The target is an HTH dtxR-type domain-containing protein from Archaea: MKLKITPRKEDYLRAIYRITKEKGYARVRDIAKELEKKPSSVVEMVRKLQAEGYVNYEKYGGVTLTPKGKEVAEIIEMRYYTFLKLLRLILVPEDIALKDAHVLEHMLDPKTTLQFIRLVEFLETRFQNFEEEFSAYCRRKSHGLVHGTL

The starting design is a 94-residue minibinder: GEEEEIIREARAELRAGRELVAEVDRTGSSTRESVPGAILTAFMNAQFIYDLLNMEDESPEVQELIDQLRAGKKEAERVLRDAQRRRAASGASD

The predicted pose of the binder on its target:
């Protein structure tokens, strides 16, 4: 089986989802700005996504998601958010976590992604003080406060 | 092949999610395992919906499986909402 939805298509669907959630529709220029792509490249991809049944595109009215496109985009957003939660739990700085969550969502086998989803749920529900304990552990491994207990 | 394995795994997840919802309905309460299990079920059903849609298999069997996974996700989400309401009510009475 070959994946019909590539990482590049996933990025477009997530961008369209976020813009349409805020504005009701996505202009080509808004998508181009968010993805840092040329407007001509955005139109080409939007036409492919329309042909595949994920979006509706009107030249002057912009881009909206079909019901299929919205369902898929919500799942893509949920996967990204899970990795972002994981990276925040292990104290990755916000700007790095945002970038690296994007890398993880595209690079990992779905079975690996599943185990990370399970891990995040386990930490959040069974280990409520994880972030506090992990933060203290990391401070001891790096450098303690000179004026404190080290 | 790979497509047959995805379908088999999706059916197994659907069964596991149905068992979880049935247990919650039978006991009438949220247990320690039911909340984490419902979260996992909702996410797994969503992931298998994505995988099956990405296969582009238009057979009635796969389309019905997708619909069953959608229903299973919805049921798991209900278990989560019910558990949240019970915790809020219990916390208010504590």
């Amino acid at each position: 089986m070959k994946l019909k939805i590539t990482p590049r298509k996933e990025d477009y669907l997530r961008a369209i989802y976020r813009i349409t959630k805020e504005k009701g529709y996505a202009r080509v220029r808004d998508i181009a700005k968010e993805l840092e792509k040329k407007p001509s490249s955005v139109v080409e991809m939007v036409r492919k996504l329309q042909a595949e049944g994920y979006v509706n595109y009107e030249k002057y009215g912009g881009v909206t998601l079909t019901p299929k496109g919205k369902e898929v985009a919500e799942i893509i957003e949920m996967r990204y958010y899970t990795f972002l939660k994981l990276l925040r739990l292990i104290l990755v700085p916000e700007d790095i976590a945002l970038k690296d969550a994007h890398v993880l969502e595209h690079m990992l086998d779905p079975k690996t992604t599943l185990q990370f989803i399970r891990l995040v749920e386990f930490l959040e529900t069974r280990f409520q003080n994880f972030e506090e304990e992990f933060s203290a552990y990391c401070r001891r491994k790096s450098h303690g406060l000179v004026h404190g207990t080290l | 092949g790979e497509e047959e394995e995805i379908i088999r795994e999706a059916r197994a997840e659907l069964r596991a999610g149905r068992e979880l919802v049935a247990e919650v309905d039978r006991t009438g309460s949220s247990t320690r395992e039911s909340v984490p299990g419902a979260i996992l079920t909702a996410f797994m059903n969503a992931q298998f919906i994505y995988d099956l849609l990405n296969m582009e298999d238009e057979s009635p069997e796969v389309q019905e499986l997708i619909d069953q996974l959608r229903a299973g996700k919805k049921e798991a989400e209900r278990v989560l909402r019910d558990a949240q309401r019970r915790r809020a009510a219990s916390g208010a009475s504590d």

The site is mostly helical. Target residues V72, I75, I76, M78, L114 and I117 offer a hydrophobic surface, bordered by the charges of E10, E71, K111, R118 and E121 and by the N-terminal loop, M1 to I5. The binder lays its second helix across this surface, with its first and third helices reaching the edges. All structures and changes in binding here are computed predictions, not measurements. Each step makes a substitution in the best design so far, the incumbent.

## Step 1: R32M

Computed against the starting design, R32M is flat for binding. Neither arginine nor methionine makes a lasting contact with the target from this spot in helix 2, so removing the charge appears to cost nothing. The starting design remains the incumbent.

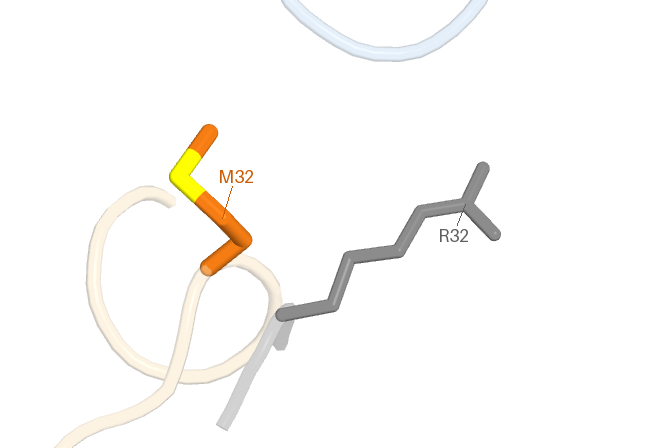
R32M with the old binder laid onto the new pose, old side chain gray and new orange; target residues, blue in close-ups, are too distant to draw. Only one of the repeated predictions is pictured each time, with dashes for its possible hydrogen bonds; a bond that most other predictions lack is treated as absent in the text.

## Step 2: I39R

The modeled complex suggests that I39R tightens binding relative to the incumbent. In helix 2, isoleucine rests against the target's E121, a greasy side chain beside an acid. Arginine forms a salt bridge there, which probably suits that neighbor better. The binder's Q47 also picks up contact with target L114. I39R is carried forward.

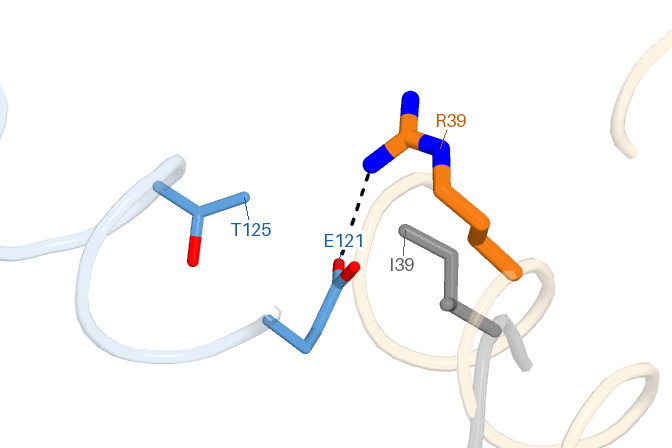
I39R, with target residues E121 and T125.

## Step 3: I49E

If we introduce I49E, what we see is looser predicted binding. This helix 2 isoleucine only grazes the target's E71 and I75, but glutamate puts a negative charge close to E71, and the binder's R70 loses its salt bridge to that residue. Repulsion is the likely cause, and new hydrogen bonds from binder Q47 and N54 to the target's backbone do not compensate. I49 stays.

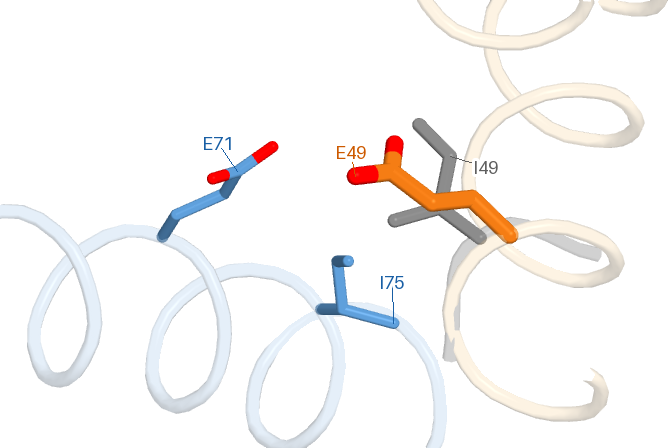
I49E, with target residues E71 and I75.

## Step 4: R70N

Consider R70N, which is predicted to worsen binding. Arginine reaches from helix 3 to form a salt bridge with the target's E71, whereas the shorter, neutral asparagine hardly gets there. Losing that pair seems to outweigh the contacts gained with target M1 and K4, and the incumbent keeps R70.

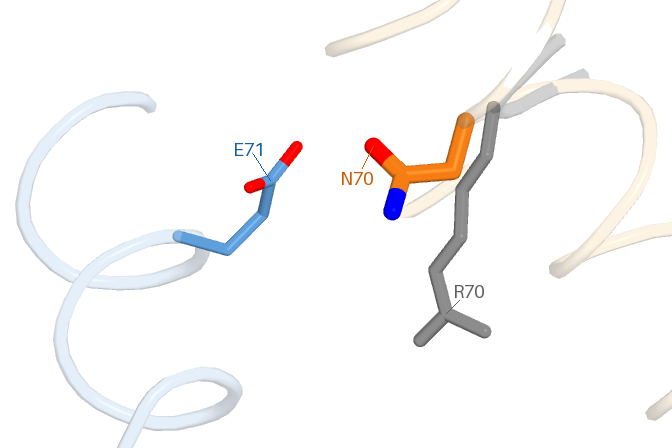
R70N, with target residue E71.

## Step 5: P36Y

The model output for P36Y is essentially unaltered binding. Proline, in helix 2, lies against the target's T125, and tyrosine spreads over E121 and F122 as well. Meanwhile, binder N54 loses its packing against target I5. The broader local contact brings no net benefit, so the substitution is set aside.

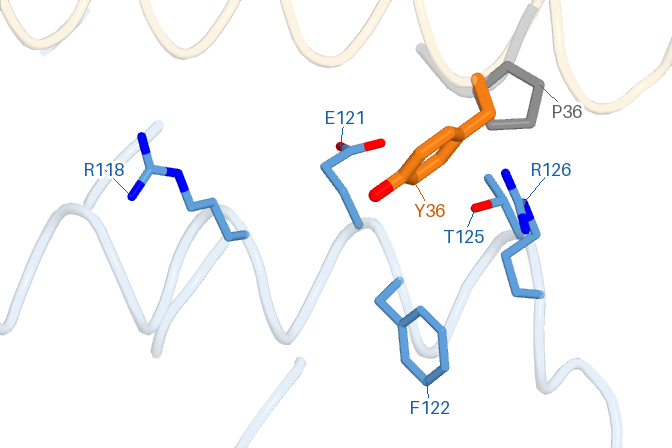
P36Y, with target residues including E121, F122 and T125.

## Step 6: E3D

Computed against the incumbent, E3D comes out about level for binding. The helix 1 glutamate touches the target's M1. The shorter aspartate lets go of it, as does the binder's I6, which suggests that contact with the very tip of the target is worth little. E3 is retained.

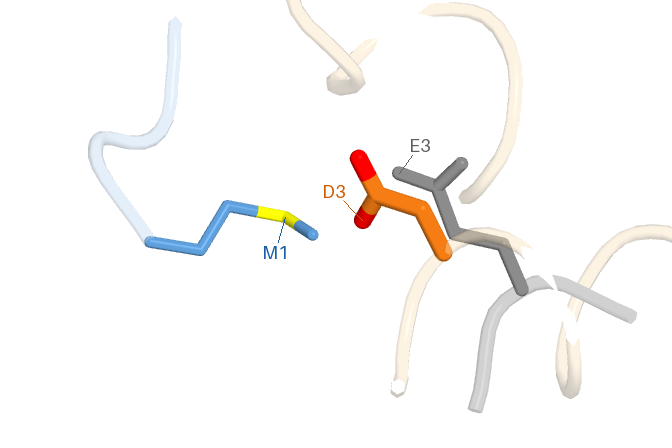
E3D, with target residue M1.

## Step 7: F43K

The modeled complex suggests that F43K tightens binding by a large margin. Phenylalanine sits in the middle of helix 2, against the target's M78 and I117. Lysine keeps both contacts and adds a salt bridge to target E121.

The likely explanation is that lysine does two jobs, covering hydrophobic surface with its hydrocarbon stem while its charged tip reaches the acid. The gain comes despite a nearby like charge, target K85, and the loss of contacts from binder I6 and N54 to target M1 and L3, respectively. F43K joins I39R in the incumbent.

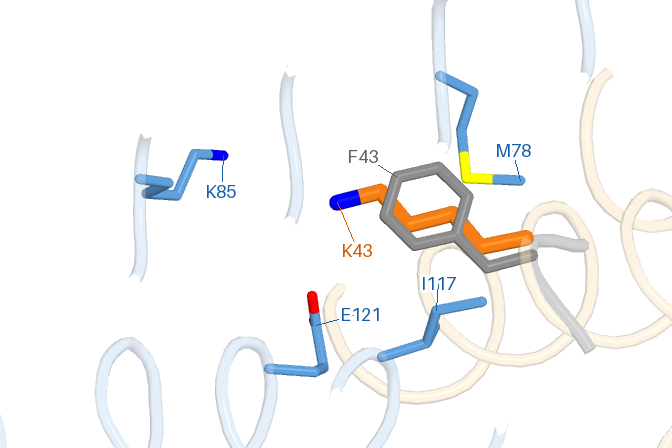
F43K, with target residues M78, K85, I117 and E121.

## Step 8: M44L

If we introduce M44L, predicted binding holds steady. From helix 2, methionine meets the target's L114, I117 and R118. Leucine keeps the last two, and binder E33 gains a salt bridge with target R126. Another hydrophobic residue of similar size appears acceptable, but with no advantage on offer, M44 stays.

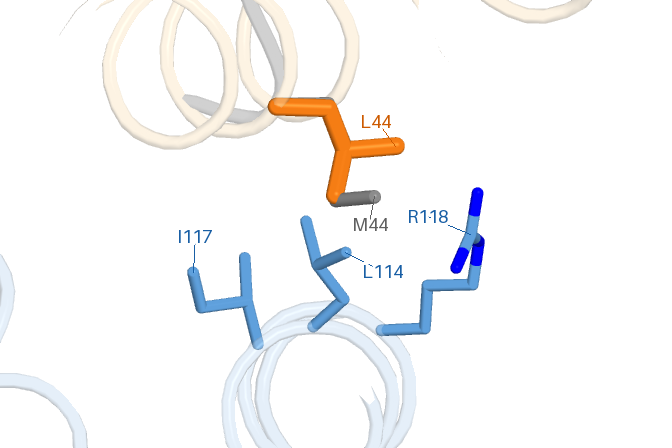
M44L, with target residues L114, I117 and R118.

## Step 9: Y50F

Consider Y50F, which tends to leave modeled binding alone. This helix 2 tyrosine nestles among the target's I5, E10, V72, I75 and I76 and hydrogen bonds to E10. Phenylalanine gives up that bond but keeps the same neighbors, while binder E9 loses its packing against target K111. The hydroxyl looks dispensable while the ring is in place. The incumbent keeps Y50.

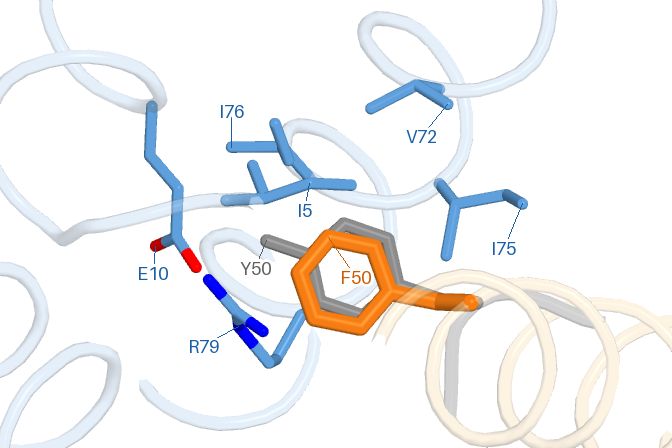
Y50F, with target residues including I5, E10, V72, I75 and I76.

## Step 10: R70Y

For R70Y, the model reports impaired binding. Tyrosine still leans on the target's E71 from helix 3, as arginine does, but it cannot form the salt bridge. Together with R70N, this suggests that the position needs positive charge and that touching E71 is not enough. R70 is kept.

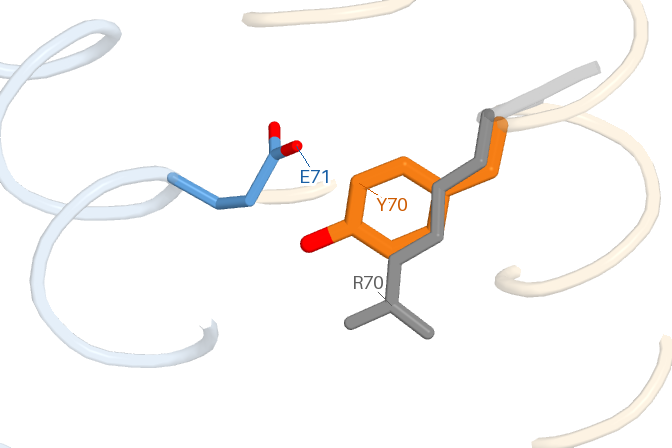
R70Y, with target residue E71.

## Step 11: L53E

Computed against the incumbent, L53E is negative for binding. Near the end of helix 2, leucine brushes the target's K4, E71 and V72. Glutamate keeps only a faint contact with K4, and binder I49 comes away from target I75. An acid may be unwelcome near E71 and the hydrophobic surface, though such light contacts leave the cause uncertain. L53 stays.

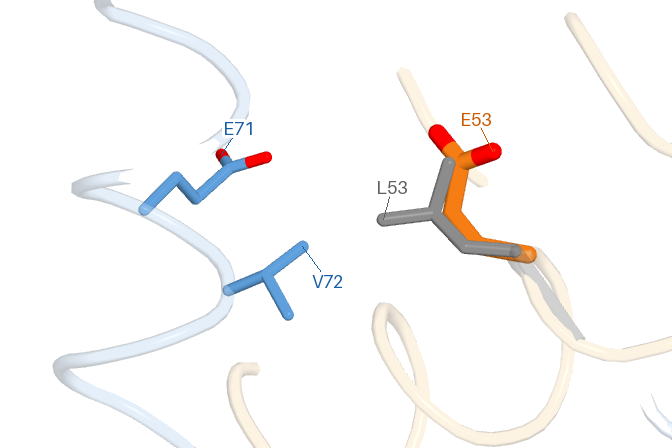
L53E, with target residues E71 and V72.

## Step 12: R39K

The modeled complex suggests that R39K leaves binding much the same. Arginine lies along the target's E121 and forms a salt bridge with it, while lysine only skims it. That loss is surprisingly cheap given step 2. Perhaps the bridge matters less now that binder K43 also pairs with E121, or a nearby positive charge is sufficient. R39 remains.

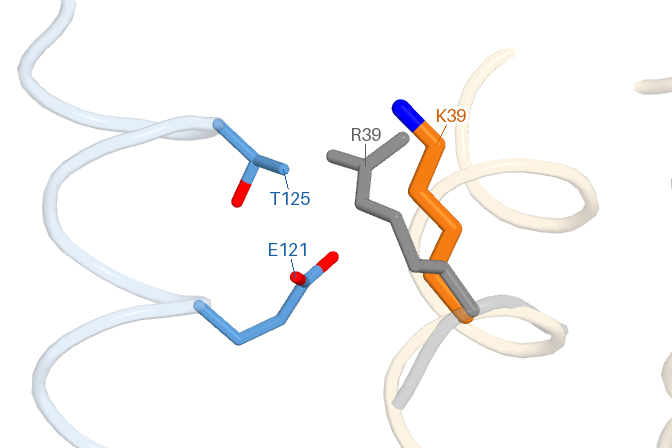
R39K, with target residues E121 and T125.

## Step 13: L40F

If we introduce L40F, we can expect looser binding. Leucine, in helix 2, fits against the target's I117, R118 and E121, and phenylalanine loses I117. The salt bridge from binder E13 to target R118 also goes, as does the packing of binder R39 against E121. The bulkier ring probably fits poorly and disturbs its neighbors. The incumbent keeps L40.

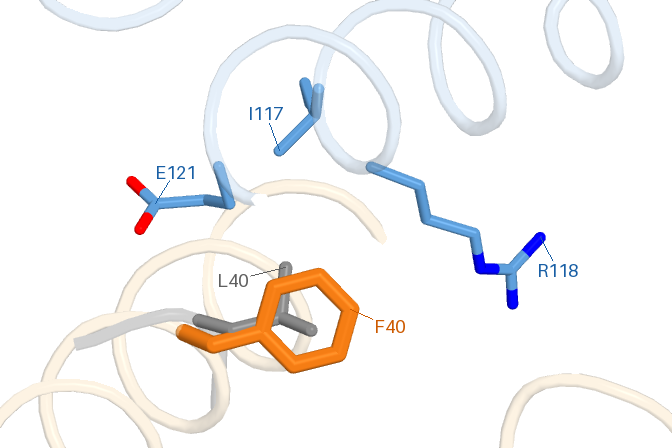
L40F, with target residues I117, R118 and E121.

## Step 14: E56K

Consider E56K, which is predicted to make little difference to binding. Glutamate, in the loop after helix 2, touches the target's K2, while lysine finds no regular partner. Since even a charge reversal is tolerated, that contact seems to contribute little. E56 is retained.

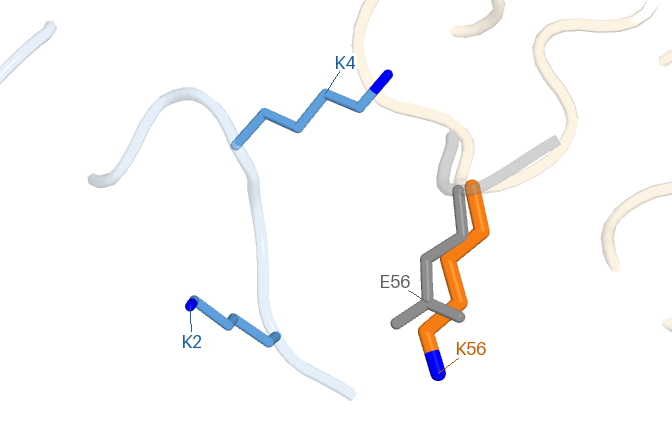
E56K, with target residues K2 and K4.

## Step 15: M44R

The model output for M44R is impaired binding. Arginine preserves methionine's contacts with the target's L114 and I117 and adds a hydrogen bond to the L114 backbone, but it brings a positive charge up to target R118. Since neutral leucine is tolerated here, repulsion is a plausible cause. New contacts from binder E33 to target R126 and binder D51 to target P110 do not make up for it, and M44 stays.

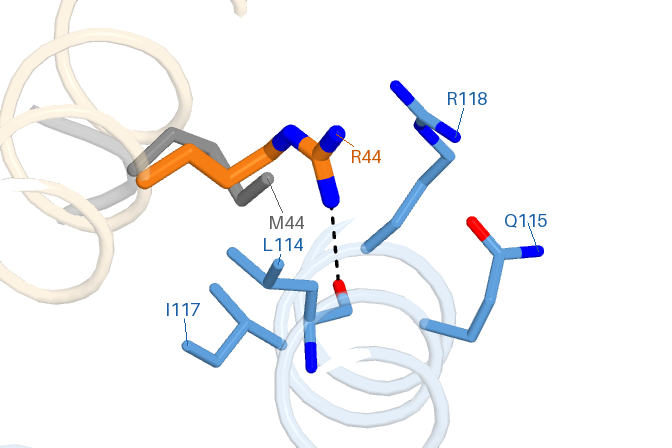
M44R, with target residues L114, Q115, I117 and R118.

## Step 16: Y50H

Computed against the incumbent, Y50H is flat for binding. Histidine keeps the hydrogen bond to the target's E10 and the contact with I75, but gives up the rest of tyrosine's packing. Read alongside Y50F, this suggests that a ring can serve here either through broad packing or through a smaller footprint plus the hydrogen bond. Y50 remains.

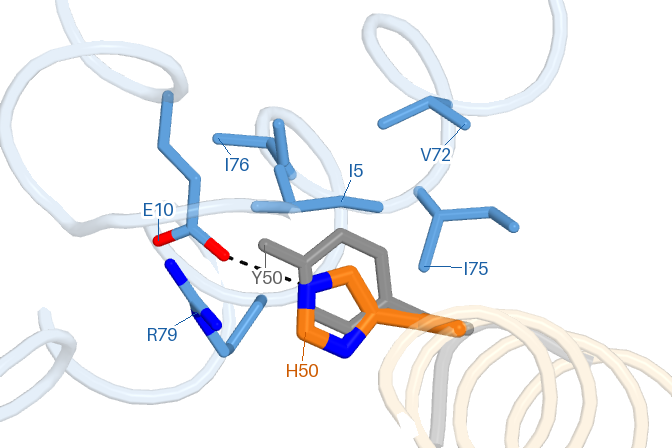
Y50H, with target residues including I5, E10, V72, I75 and I76.

## Step 17: P36G

The modeled complex suggests that P36G tightens binding. Proline rests on the target's T125, whereas glycine makes only glancing contact with E121 and T125. However, the binder's R32 now settles against target T125 and Q128, although binder E9 loses its packing against target K111.

Glycine's own contacts do not explain the gain. Removing proline is probably not enough either, since tyrosine makes no difference in step 5. Glycine's small size or flexibility may let this end of helix 2 sit more favorably. P36G is carried forward.

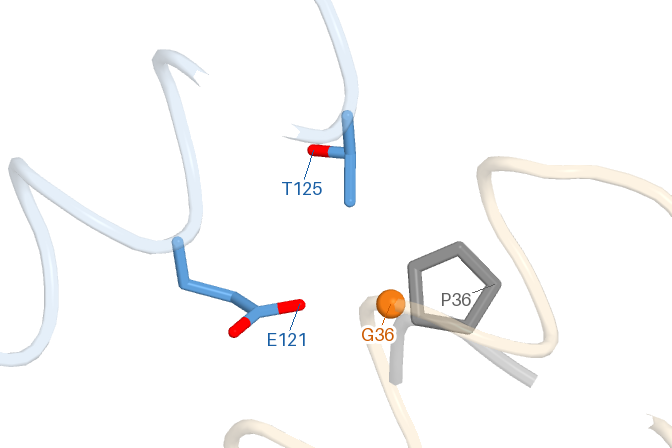
P36G, with target residues E121 and T125.

## What this target wants

The best design overall combines I39R, F43K and P36G. It is predicted to bind far better than the start, with a confidently modeled interface.

Its sequence is: GEEEEIIREARAELRAGRELVAEVDRTGSSTRESVGGARLTAKMNAQFIYDLLNMEDESPEVQELIDQLRAGKKEAERVLRDAQRRRAASGASD

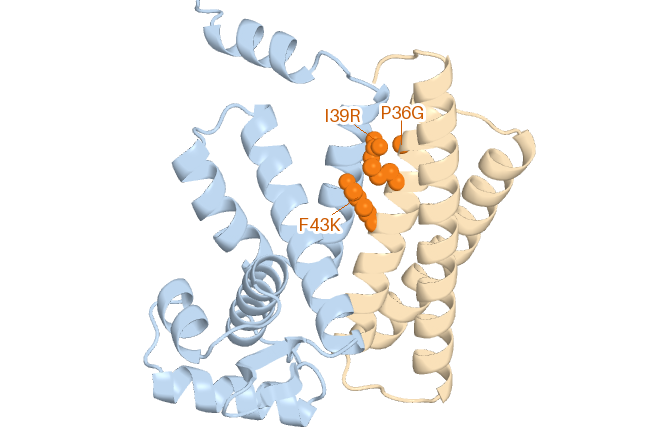
The whole final complex, with the target pale blue, the binder pale orange and the side chains that differ from the start as orange spheres.

The predictions favor a binder whose second helix covers the target's hydrophobic surface while positive side chains meet the acids beside it. The largest gain comes from lysine at binder position 43, which spans target M78 and I117 and pairs with E121. Position 39 favors arginine over isoleucine, with lysine about as good once K43 is present. From helix 3, R70 supplies a charge for target E71 that neither asparagine nor tyrosine replaces.

For packing, the predictions favor leucine at binder position 40, methionine or leucine at 44, and keeping the hydrophobic I49 and L53. Position 50 accepts tyrosine, phenylalanine or histidine, and glycine fares best of the residues tried at 36. Binder N54 hydrogen bonds to the target's N-terminal backbone, and binder E5, E9 and E13 pair with target K111 or R118, though no substitution tests their importance. The changes tried at binder positions 3, 32 and 56 matter little, but R32 is tested only before it contacts the target.

The things to avoid, on these predictions, are an acid at binder position 49 or 53, a bulky ring at 40, a neutral residue at 70, and a positive charge at 44, beside the target's R118.